# Designing an antibody against a PF09413 family protein

The target is a PF09413 family protein from Bacteroidota, and the sequence used here may be one domain of it. The binding site is mostly helical, with a few loop residues, and mixes charged and hydrophobic side chains. The binder is an antibody Fv, made of VH and VL.

Target sequence: MKTVTLTYCKNGIEAHRIQAVLEEQGILSILQNENMTQLMPIPGFEIPILVDEKDLEQAKTILRDLFPEKMIGDESINYF

Starting design: VH: QVQLQQSGTELKKPGASVKISCKATGYTFTKSFMEWIKQRPGHGLEWIGEIMAYKGLTNYNENFKGKATFTANTSSNTVYMQLSSLTSEDSAVYYCAREKAYIRLAYWGQGTLVTVSA VL: DIVMTQSQKFMSTSVGDRVSVTCKASQNIYNYLAWYQEKPGQSPKTLIYSASNRFSGVPDRFTGSASGTDFTLTITNVQSEDLAEYFCQQGYDDTLTFGGGTKLEIK

A model of the two together, with the target as the first chain:
Amino acid sequence: MKTVTLTYCKNGIEAHRIQAVLEEQGILSILQNENMTQLMPIPGFEIPILVDEKDLEQAKTILRDLFPEKMIGDESINYF
Amino acid sequence: QVQLQQSGTELKKPGASVKISCKATGYTFTKSFMEWIKQRPGHGLEWIGEIMAYKGLTNYNENFKGKATFTANTSSNTVYMQLSSLTSEDSAVYYCAREKAYIRLAYWGQGTLVTVSA
Amino acid sequence: DIVMTQSQKFMSTSVGDRVSVTCKASQNIYNYLAWYQEKPGQSPKTLIYSASNRFSGVPDRFTGSASGTDFTLTITNVQSEDLAEYFCQQGYDDTLTFGGGTKLEIK
């Protein structure tokens, strides 16, 4: 089904920590461009976490509770 | 029920190395991080670093780079920490602790006493 | 590194009292603060996570609260088994850091 961006992570440690939490809550996620970031770290470049659109609101609730800084700033501006 | 069983007490001489094991039992394999913590009287608790065995991801406290090395054996659900070039400053109780969902140090091992003396 | 300061190293109280253990972060850590209890001869145990949520099995006389970078563990109706060292821990940064601990003595 359609995947949507949940949030952005500064590095692989943060990305995998959030992904592990989502998985323990039954939410599948995809780390976009992780291989490129690991191979060629680019300062300021972030790793998007994608979820199924149907899971987005549940995933946002998890972030709001457990990673609240990821919910500051909004859902409207993404750098593609 | 999650349990973390650490290897037993170690008595070592300065300059030696030691390898501490932490075996997880009673859970379904997960991608969560395993943390390592040092406790010395008068110095409180110090975070050494963490390992996520599934991907081999490690993150070390800068103060322990070159001192501590993490490895894992995923088939036995065991992680290891090796401490090199031991000095008396390495005498401490060392804990492993497992991250669960929203809790960084949810489950703690029983601790491993390492004593370094000449 | 984010410094976590527990300004009181020792506190003395009596059964039935109310006591507050404080912890101050050197920068904003949002709700990435946990409280641990270490009883003599035992491994540390989680009391509070995400600043204010009780871990499973923790009595409701333990509460966590936050105001900016000031965090508080409050114990009401103190019991003799509450004799322990209490420490805070931040998990906001890539490097976890702990407060220096507060030893609670029960008279």
């Amino acid at each position: 089904m359609k995947t949507v961006t949940l949030t952005y992570c500064k590095n692989g440690i943060e990305a995998h920590r959030i992904q592990a939490v989502l998985e323990e809550q039954g939410i599948l996620s995809i780390l976009q461009n992780e291989n490129m970031t690991q191979l060629m770290p680019i300062p300021g470049f972030e790793i998007p976490i994608l979820v199924d659109e149907k899971d987005l609101e549940q995933a946002k609730t998890i972030l709001r509770d457990l990673f609240p800084e990821k919910m500051i700033g909004d859902e409207s501006i993404n750098y593609f | 029920q999650v349990q973390l069983q650490q290897s037993g007490t170690e008595l070592k001489k300065p300059g030696a190395s030691v390898k501490i094991s932490c075996k997880a039992t009673g859970y379904t394999f997960t991608k969560s991080f395993m943390e390592w913590i040092k406790q010395r009287p008068g110095h409180g608790l110090e975070w050494i670093g963490e390992i996520m065995a599934y991907k081999g991801l490690t993150n070390y406290n800068e103060n322990f780079k070159g001192k501590a090395t993490f490895t894992a054996n995923t088939s036995s659900n065991t992680v290891y920490m090796q401490l090199s070039s031991l000095t008396s400053e390495d005498s401490a109780v060392y804990y492993c602790a497992r991250e669960k969902a929203y809790i960084r140090l949810a489950y703690w091992g029983q601790g491993t006493l390492v004593t370094v003396s000449a | 590194d984010i410094v976590m300061t527990q300004s009181q190293k020792f506190m003395s109280t009596s059964v039935g009292d109310r006591v507050s253990v404080t912890c101050k972060a050197s920068q904003n850590i949002y709700n990435y603060l946990a409280w641990y209890q270490e009883k003599p001869g035992q491994s540390p145990k989680t009391l509070i996570y995400s600043a204010s949520n009780r871990f499973s099995g923790v009595p409701d006389r333990f509460t966590g609260s936050a105001s900016g970078t000031d965090f508080t563990l409050t114990i009401t109706n103190v019991q003799s088994e509450d004799l322990a060292e209490y420490f805070c821990q931040q998990g906001y940064d890539d490097t976890l850091t702990f407060g220096g601990g507060t030893k609670l003595e029960i008279k």

All structures and binding effects described here come from computation, not experiment. Numbering runs sequentially along each chain, rather than by an antibody scheme. Binder residues carry VH or VL, and all others belong to the target.

At the start, VH covers the helical stretch from Ile13 to Glu24 and reaches Leu66. VL meets Asp65, Phe67, Pro68, Glu69 and Ile72, along with the loop residues Lys10 and Asn11.

## 1. VH E99T

VH Glu99, in CDR-H3, lies against Arg17 and forms a salt bridge with it. Can a small, neutral threonine stand in?

Predicted affinity falls, and the starting design stays. Threonine hardly reaches Arg17, and losing the charge pairing probably accounts for the drop.

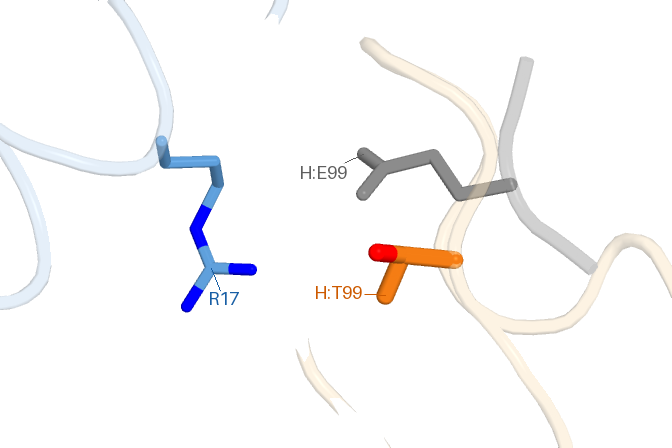
VH E99T beside target Arg17, with the old side chain gray, the new one orange and the target blue. The close-ups each come from a single predicted structure, whose polar contacts are dashed; the description keeps to bonds found in a majority of the models.

## 2. VH T58V

VH Thr58, in CDR-H2, only grazes Ile13. What happens when valine replaces its hydroxyl with a methyl group?

Computed binding stays about level, so the mutation is dropped. Valine is just as marginal a neighbor of Ile13, likely too distant for its hydrophobicity to count.

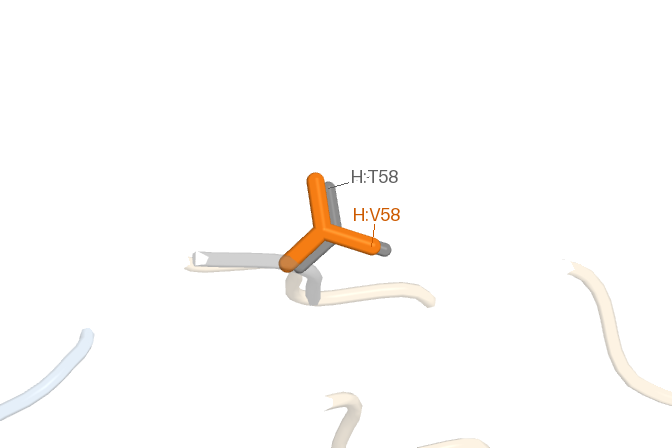
VH T58V, with no target residue near enough to be drawn.

## 3. VH K31R

VH Lys31, in CDR-H1, rests against Glu23 and makes a salt bridge to it. How does arginine, with its broader charged group, compare?

Predicted affinity hardly moves, and lysine stays. Arginine keeps the salt bridge, hydrogen-bonds to Gln19 and packs against Gln19 and Ala20. Either positive residue seems to serve, and the added contacts bring no clear benefit.

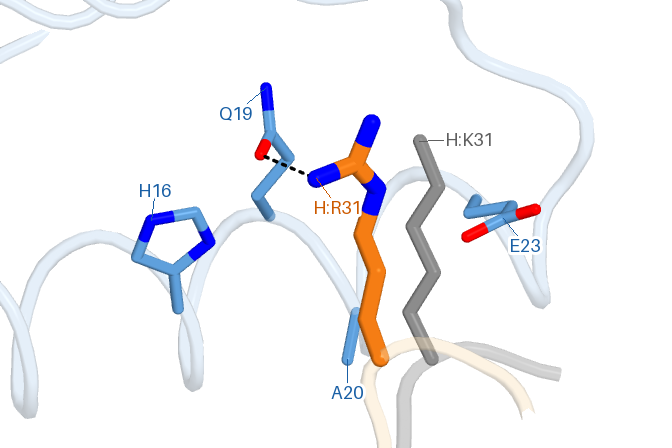
VH K31R with target His16, Gln19, Ala20 and Glu23.

## 4. VH S32N

Next door, VH Ser32 hydrogen-bonds to Glu24. What does the larger amide of asparagine do here?

The variant is predicted to bind about as well, and it is set aside. Asparagine loses the hydrogen bond and merely brushes Ala20 and Glu24, which suggests that the bond contributes little.

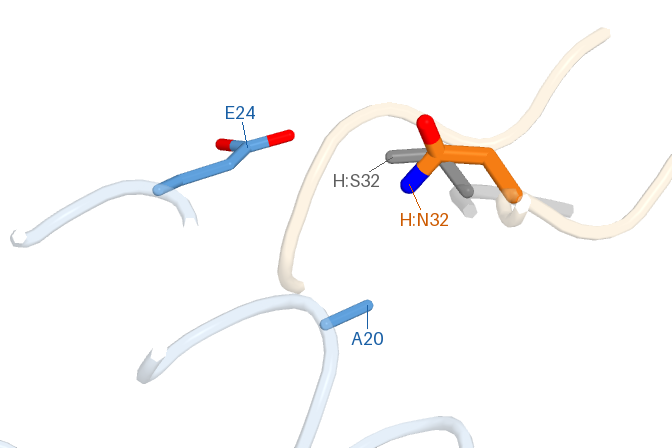
VH S32N near target Ala20 and Glu24.

## 5. VH L57F

VH Leu57, in CDR-H2, packs against Ile13 and His16. Does an aromatic ring suit this patch?

Computed binding goes down, so leucine remains. The variant has no reliably modelled pose from which to read contacts. The patch may need leucine's particular size and shape, which a flat, rigid ring does not reproduce.

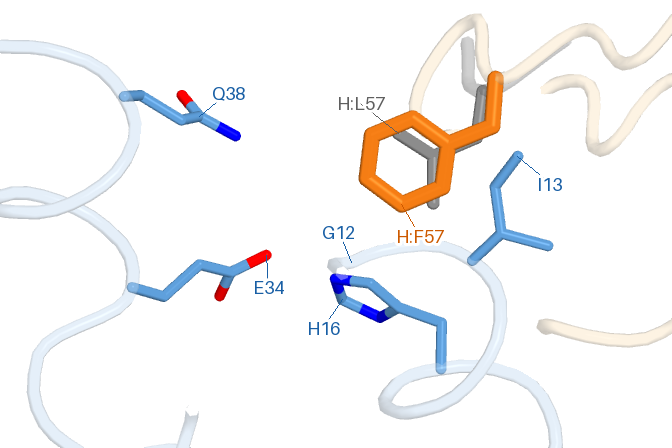
VH L57F among target Gly12, Ile13, His16, Glu34 and Gln38.

## 6. VH K55Y

VH Lys55, also in CDR-H2, leans on His16. How does tyrosine fare against the histidine ring?

Predicted affinity is essentially unchanged, and the mutation is not kept. Tyrosine still packs against His16, while VH Lys31 loses its packing on Glu23. The contact with His16 apparently does not require a positive charge.

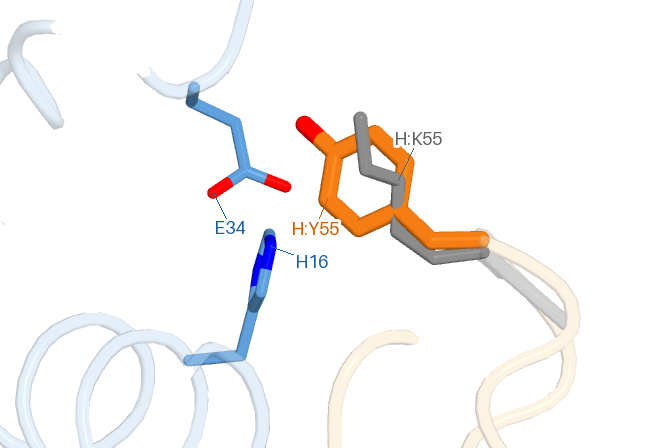
VH K55Y with target His16 and Glu34.

## 7. VH L57S

Return to VH Leu57 and its contacts with Ile13 and His16. What if it becomes a small, polar serine?

This is predicted to diminish binding, and the starting design stands. Again the pose is uncertain. With both a larger and a smaller residue doing worse, a medium-sized aliphatic side chain looks like the closest fit.

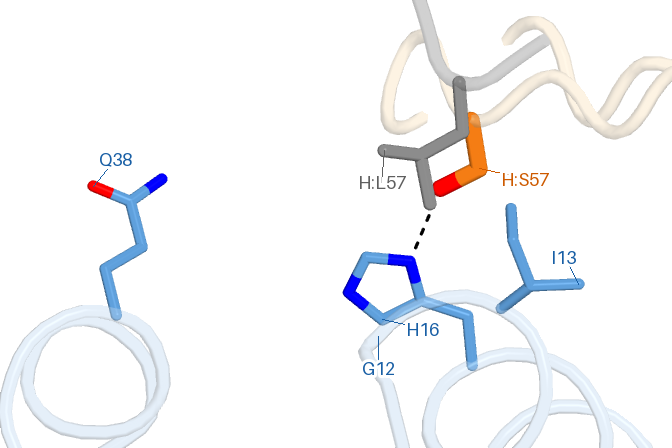
VH L57S among target Gly12, Ile13, His16 and Gln38.

## 8. VH A101G

VH Ala101, in CDR-H3, hydrogen-bonds to Glu24 through its backbone. Does removing its methyl group matter?

Computed binding holds roughly steady, and alanine is retained. Glycine makes the same hydrogen bond, although VH Lys31 no longer packs on Glu23. A backbone interaction can survive a change of side chain, which probably explains the tolerance.

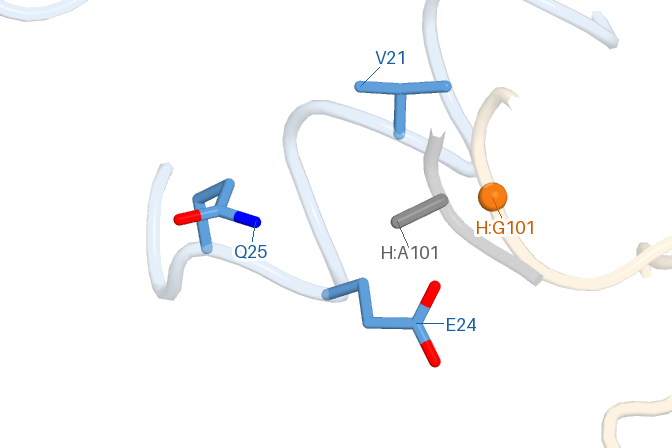
VH A101G near target Val21, Glu24 and Gln25.

## 9. VH R104D

VH Arg104, in CDR-H3, packs against Arg17, bringing like charges close together. What follows from reversing the charge with aspartate?

Predicted affinity falls, and the variant is discarded. No dependable pose emerges, so any explanation is tentative. VH Glu35, VH Glu50 and VH Glu99 already surround Arg17, and another acid may overload that cluster. Arginines can also stack their flat ends, a contact aspartate cannot replace.

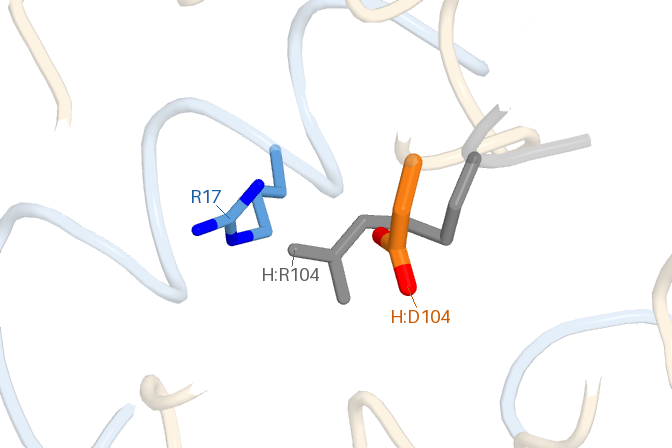
VH R104D beside target Arg17.

## 10. VH E99W

Consider VH Glu99 again, with its salt bridge to Arg17. Tryptophan can pair its ring with a cation, so can it take over?

Computed binding goes down sharply, and glutamate stays. The complex cannot be modelled with confidence. Both replacements here remove the negative charge, and tryptophan's bulk may also crowd the space around Arg17.

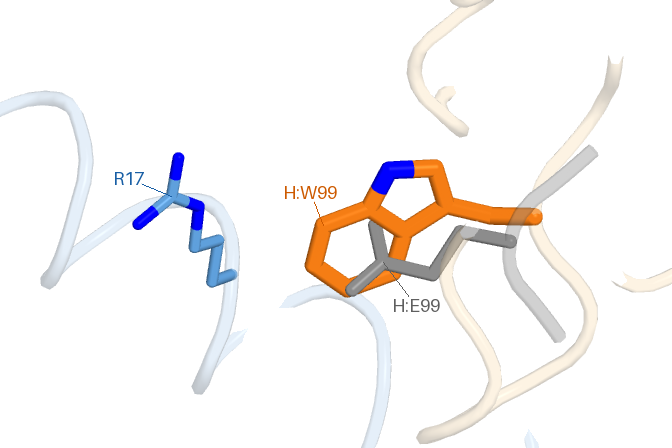
VH E99W beside target Arg17.

## 11. VH Y102K

VH Tyr102, in CDR-H3, packs against Leu66. What does a long, flexible lysine make of that position?

Predicted affinity is much the same, so the mutation is left behind. Lysine also packs against Leu66, presumably through its hydrocarbon stem. The aromatic ring seems to offer nothing special.

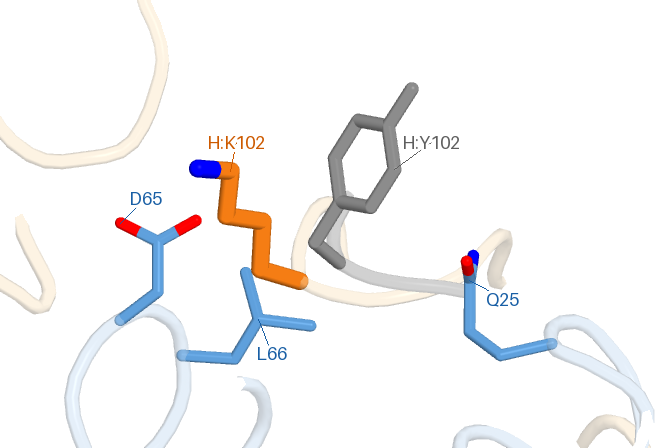
VH Y102K near target Gln25, Asp65 and Leu66.

## 12. VH N59Y

VH Asn59, in CDR-H2, sits against Ile13. How does tyrosine, with more surface to offer the isoleucine, perform?

The mutation is predicted to diminish binding and is not adopted. Its pose is too uncertain to interpret, though the ring may simply need more room than there is beside Ile13.

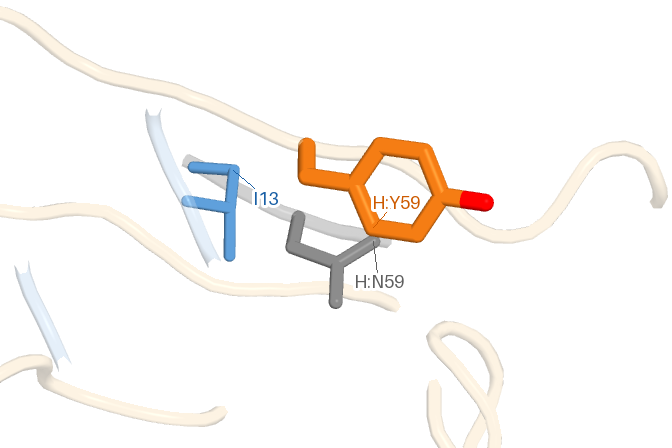
VH N59Y beside target Ile13.

## 13. VH Y102G

VH Tyr102 still rests on Leu66. What happens when glycine removes the side chain altogether?

Predicted affinity rises greatly, and this variant becomes the best design so far. Glycine makes only glancing contact with Val21, Glu24 and Leu66, so new contacts do not explain the gain. Tyrosine and lysine, both large, may hinder the loop's approach, or glycine may allow a backbone shape that neither adopts easily.

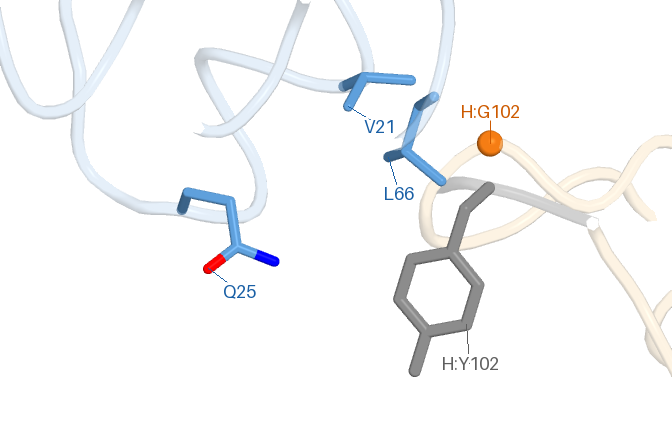
VH Y102G near target Val21, Gln25 and Leu66.

## 14. VH K100V

In the design carrying VH Y102G, VH Lys100 of CDR-H3 only skims Glu24. Does trading it for a neutral, branched valine make a difference?

Computed binding is about the same, and lysine is kept. Valine likewise skims Glu24, suggesting that this position adds little directly. The salt bridge from VH Lys31 to Glu23, missing in the best design so far, reappears without evident benefit.

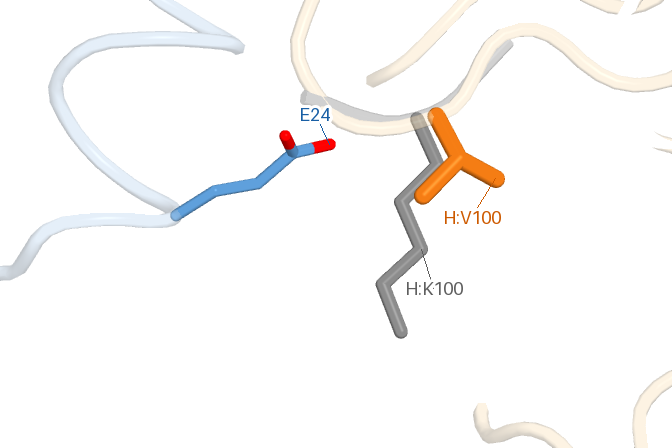
VH K100V near target Glu24.

## 15. VH Y54H

VH Tyr54, in CDR-H2, has no consistent contact with the target. What comes of swapping it for the smaller histidine?

The mutation is predicted to boost binding, and it joins VH Y102G in the best design so far. Histidine makes no lasting contact either. Elsewhere, VH Lys31 regains its salt bridge to Glu23, and VH Phe33 stops packing on His16. That bridge also returned with VH K100V, to no advantage, so the contacts leave the gain unexplained. An indirect effect on the loops is possible.

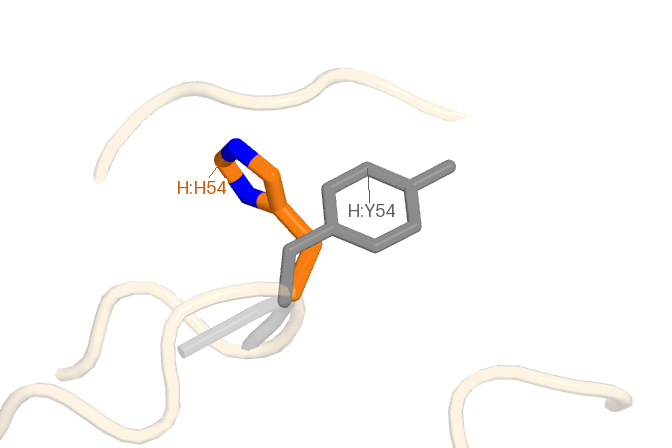
VH Y54H, with no target residue close enough to appear.

## 16. VH F33L

VH Phe33, in CDR-H1, now packs against Ile13 and Arg17. Can leucine, hydrophobic but not aromatic, fill the role?

Predicted affinity falls steeply, so phenylalanine stays. Leucine touches the same residues, but VH Glu35 and VH Glu50 lose their salt bridges to Arg17. VH Glu50 now packs on Ile13, and VH Leu57 shifts from His16 to Gly12 and Ile13. The ring probably holds Arg17 in position for its acidic partners.

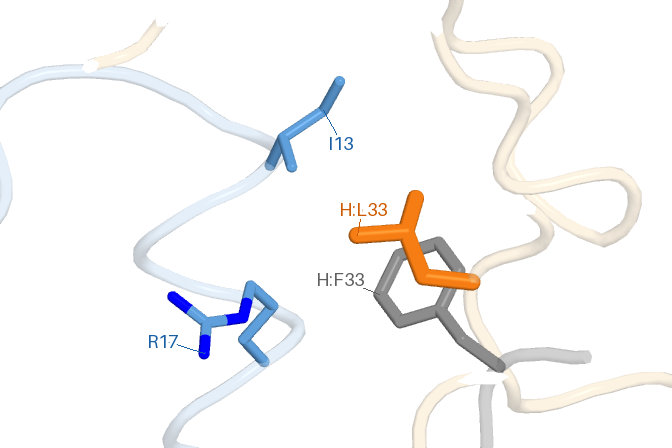
VH F33L with target Ile13 and Arg17.

## The final design

The best design overall carries VH Y102G and VH Y54H. Its predicted affinity is far above that of the start, and confidence in the modelled interface is moderate.

Final design: VH: QVQLQQSGTELKKPGASVKISCKATGYTFTKSFMEWIKQRPGHGLEWIGEIMAHKGLTNYNENFKGKATFTANTSSNTVYMQLSSLTSEDSAVYYCAREKAGIRLAYWGQGTLVTVSA VL: DIVMTQSQKFMSTSVGDRVSVTCKASQNIYNYLAWYQEKPGQSPKTLIYSASNRFSGVPDRFTGSASGTDFTLTITNVQSEDLAEYFCQQGYDDTLTFGGGTKLEIK

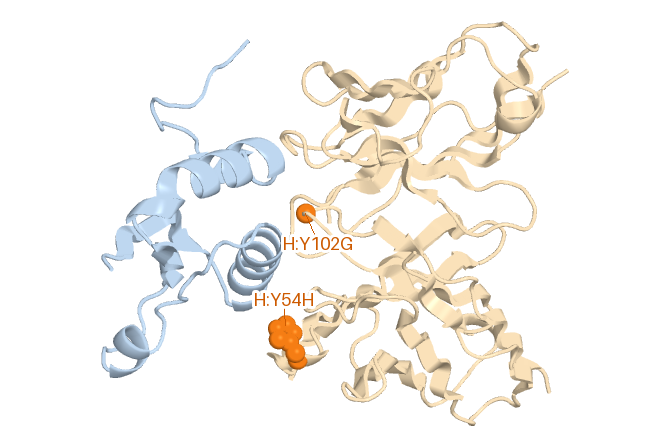
The final complex, with the target pale blue, the binder pale orange and the side chains that differ from the start as orange spheres.

## What does this target want from a binder?

Above all, the predictions favor a well-built pocket for Arg17, with acids at VH positions 35, 50 and 99, an aromatic ring at VH 33 and arginine at VH 104. Around Ile13 and His16, they favor leucine at VH 57 and a compact asparagine at VH 59. They also prefer glycine at VH 102 and histidine at VH 54, although neither makes a firm contact.

Lysine or arginine at VH 31 can pair with Glu23, and the backbone of VH 101 serves Glu24. VH positions 32, 55, 58 and 100 tolerate the substitutions tried. VL Tyr30, VL Asn31, VL Tyr32 and VL Tyr92 cover the region from Phe67 to Ile72, while VL Asp94 meets Lys10 and Asn11, but no variant tests their importance.

The predictions argue against removing the acid at VH 99, adding one at VH 104, giving up the ring at VH 33, placing a ring at VH 57 or VH 59, shrinking VH 57 to serine, or keeping a large side chain at VH 102.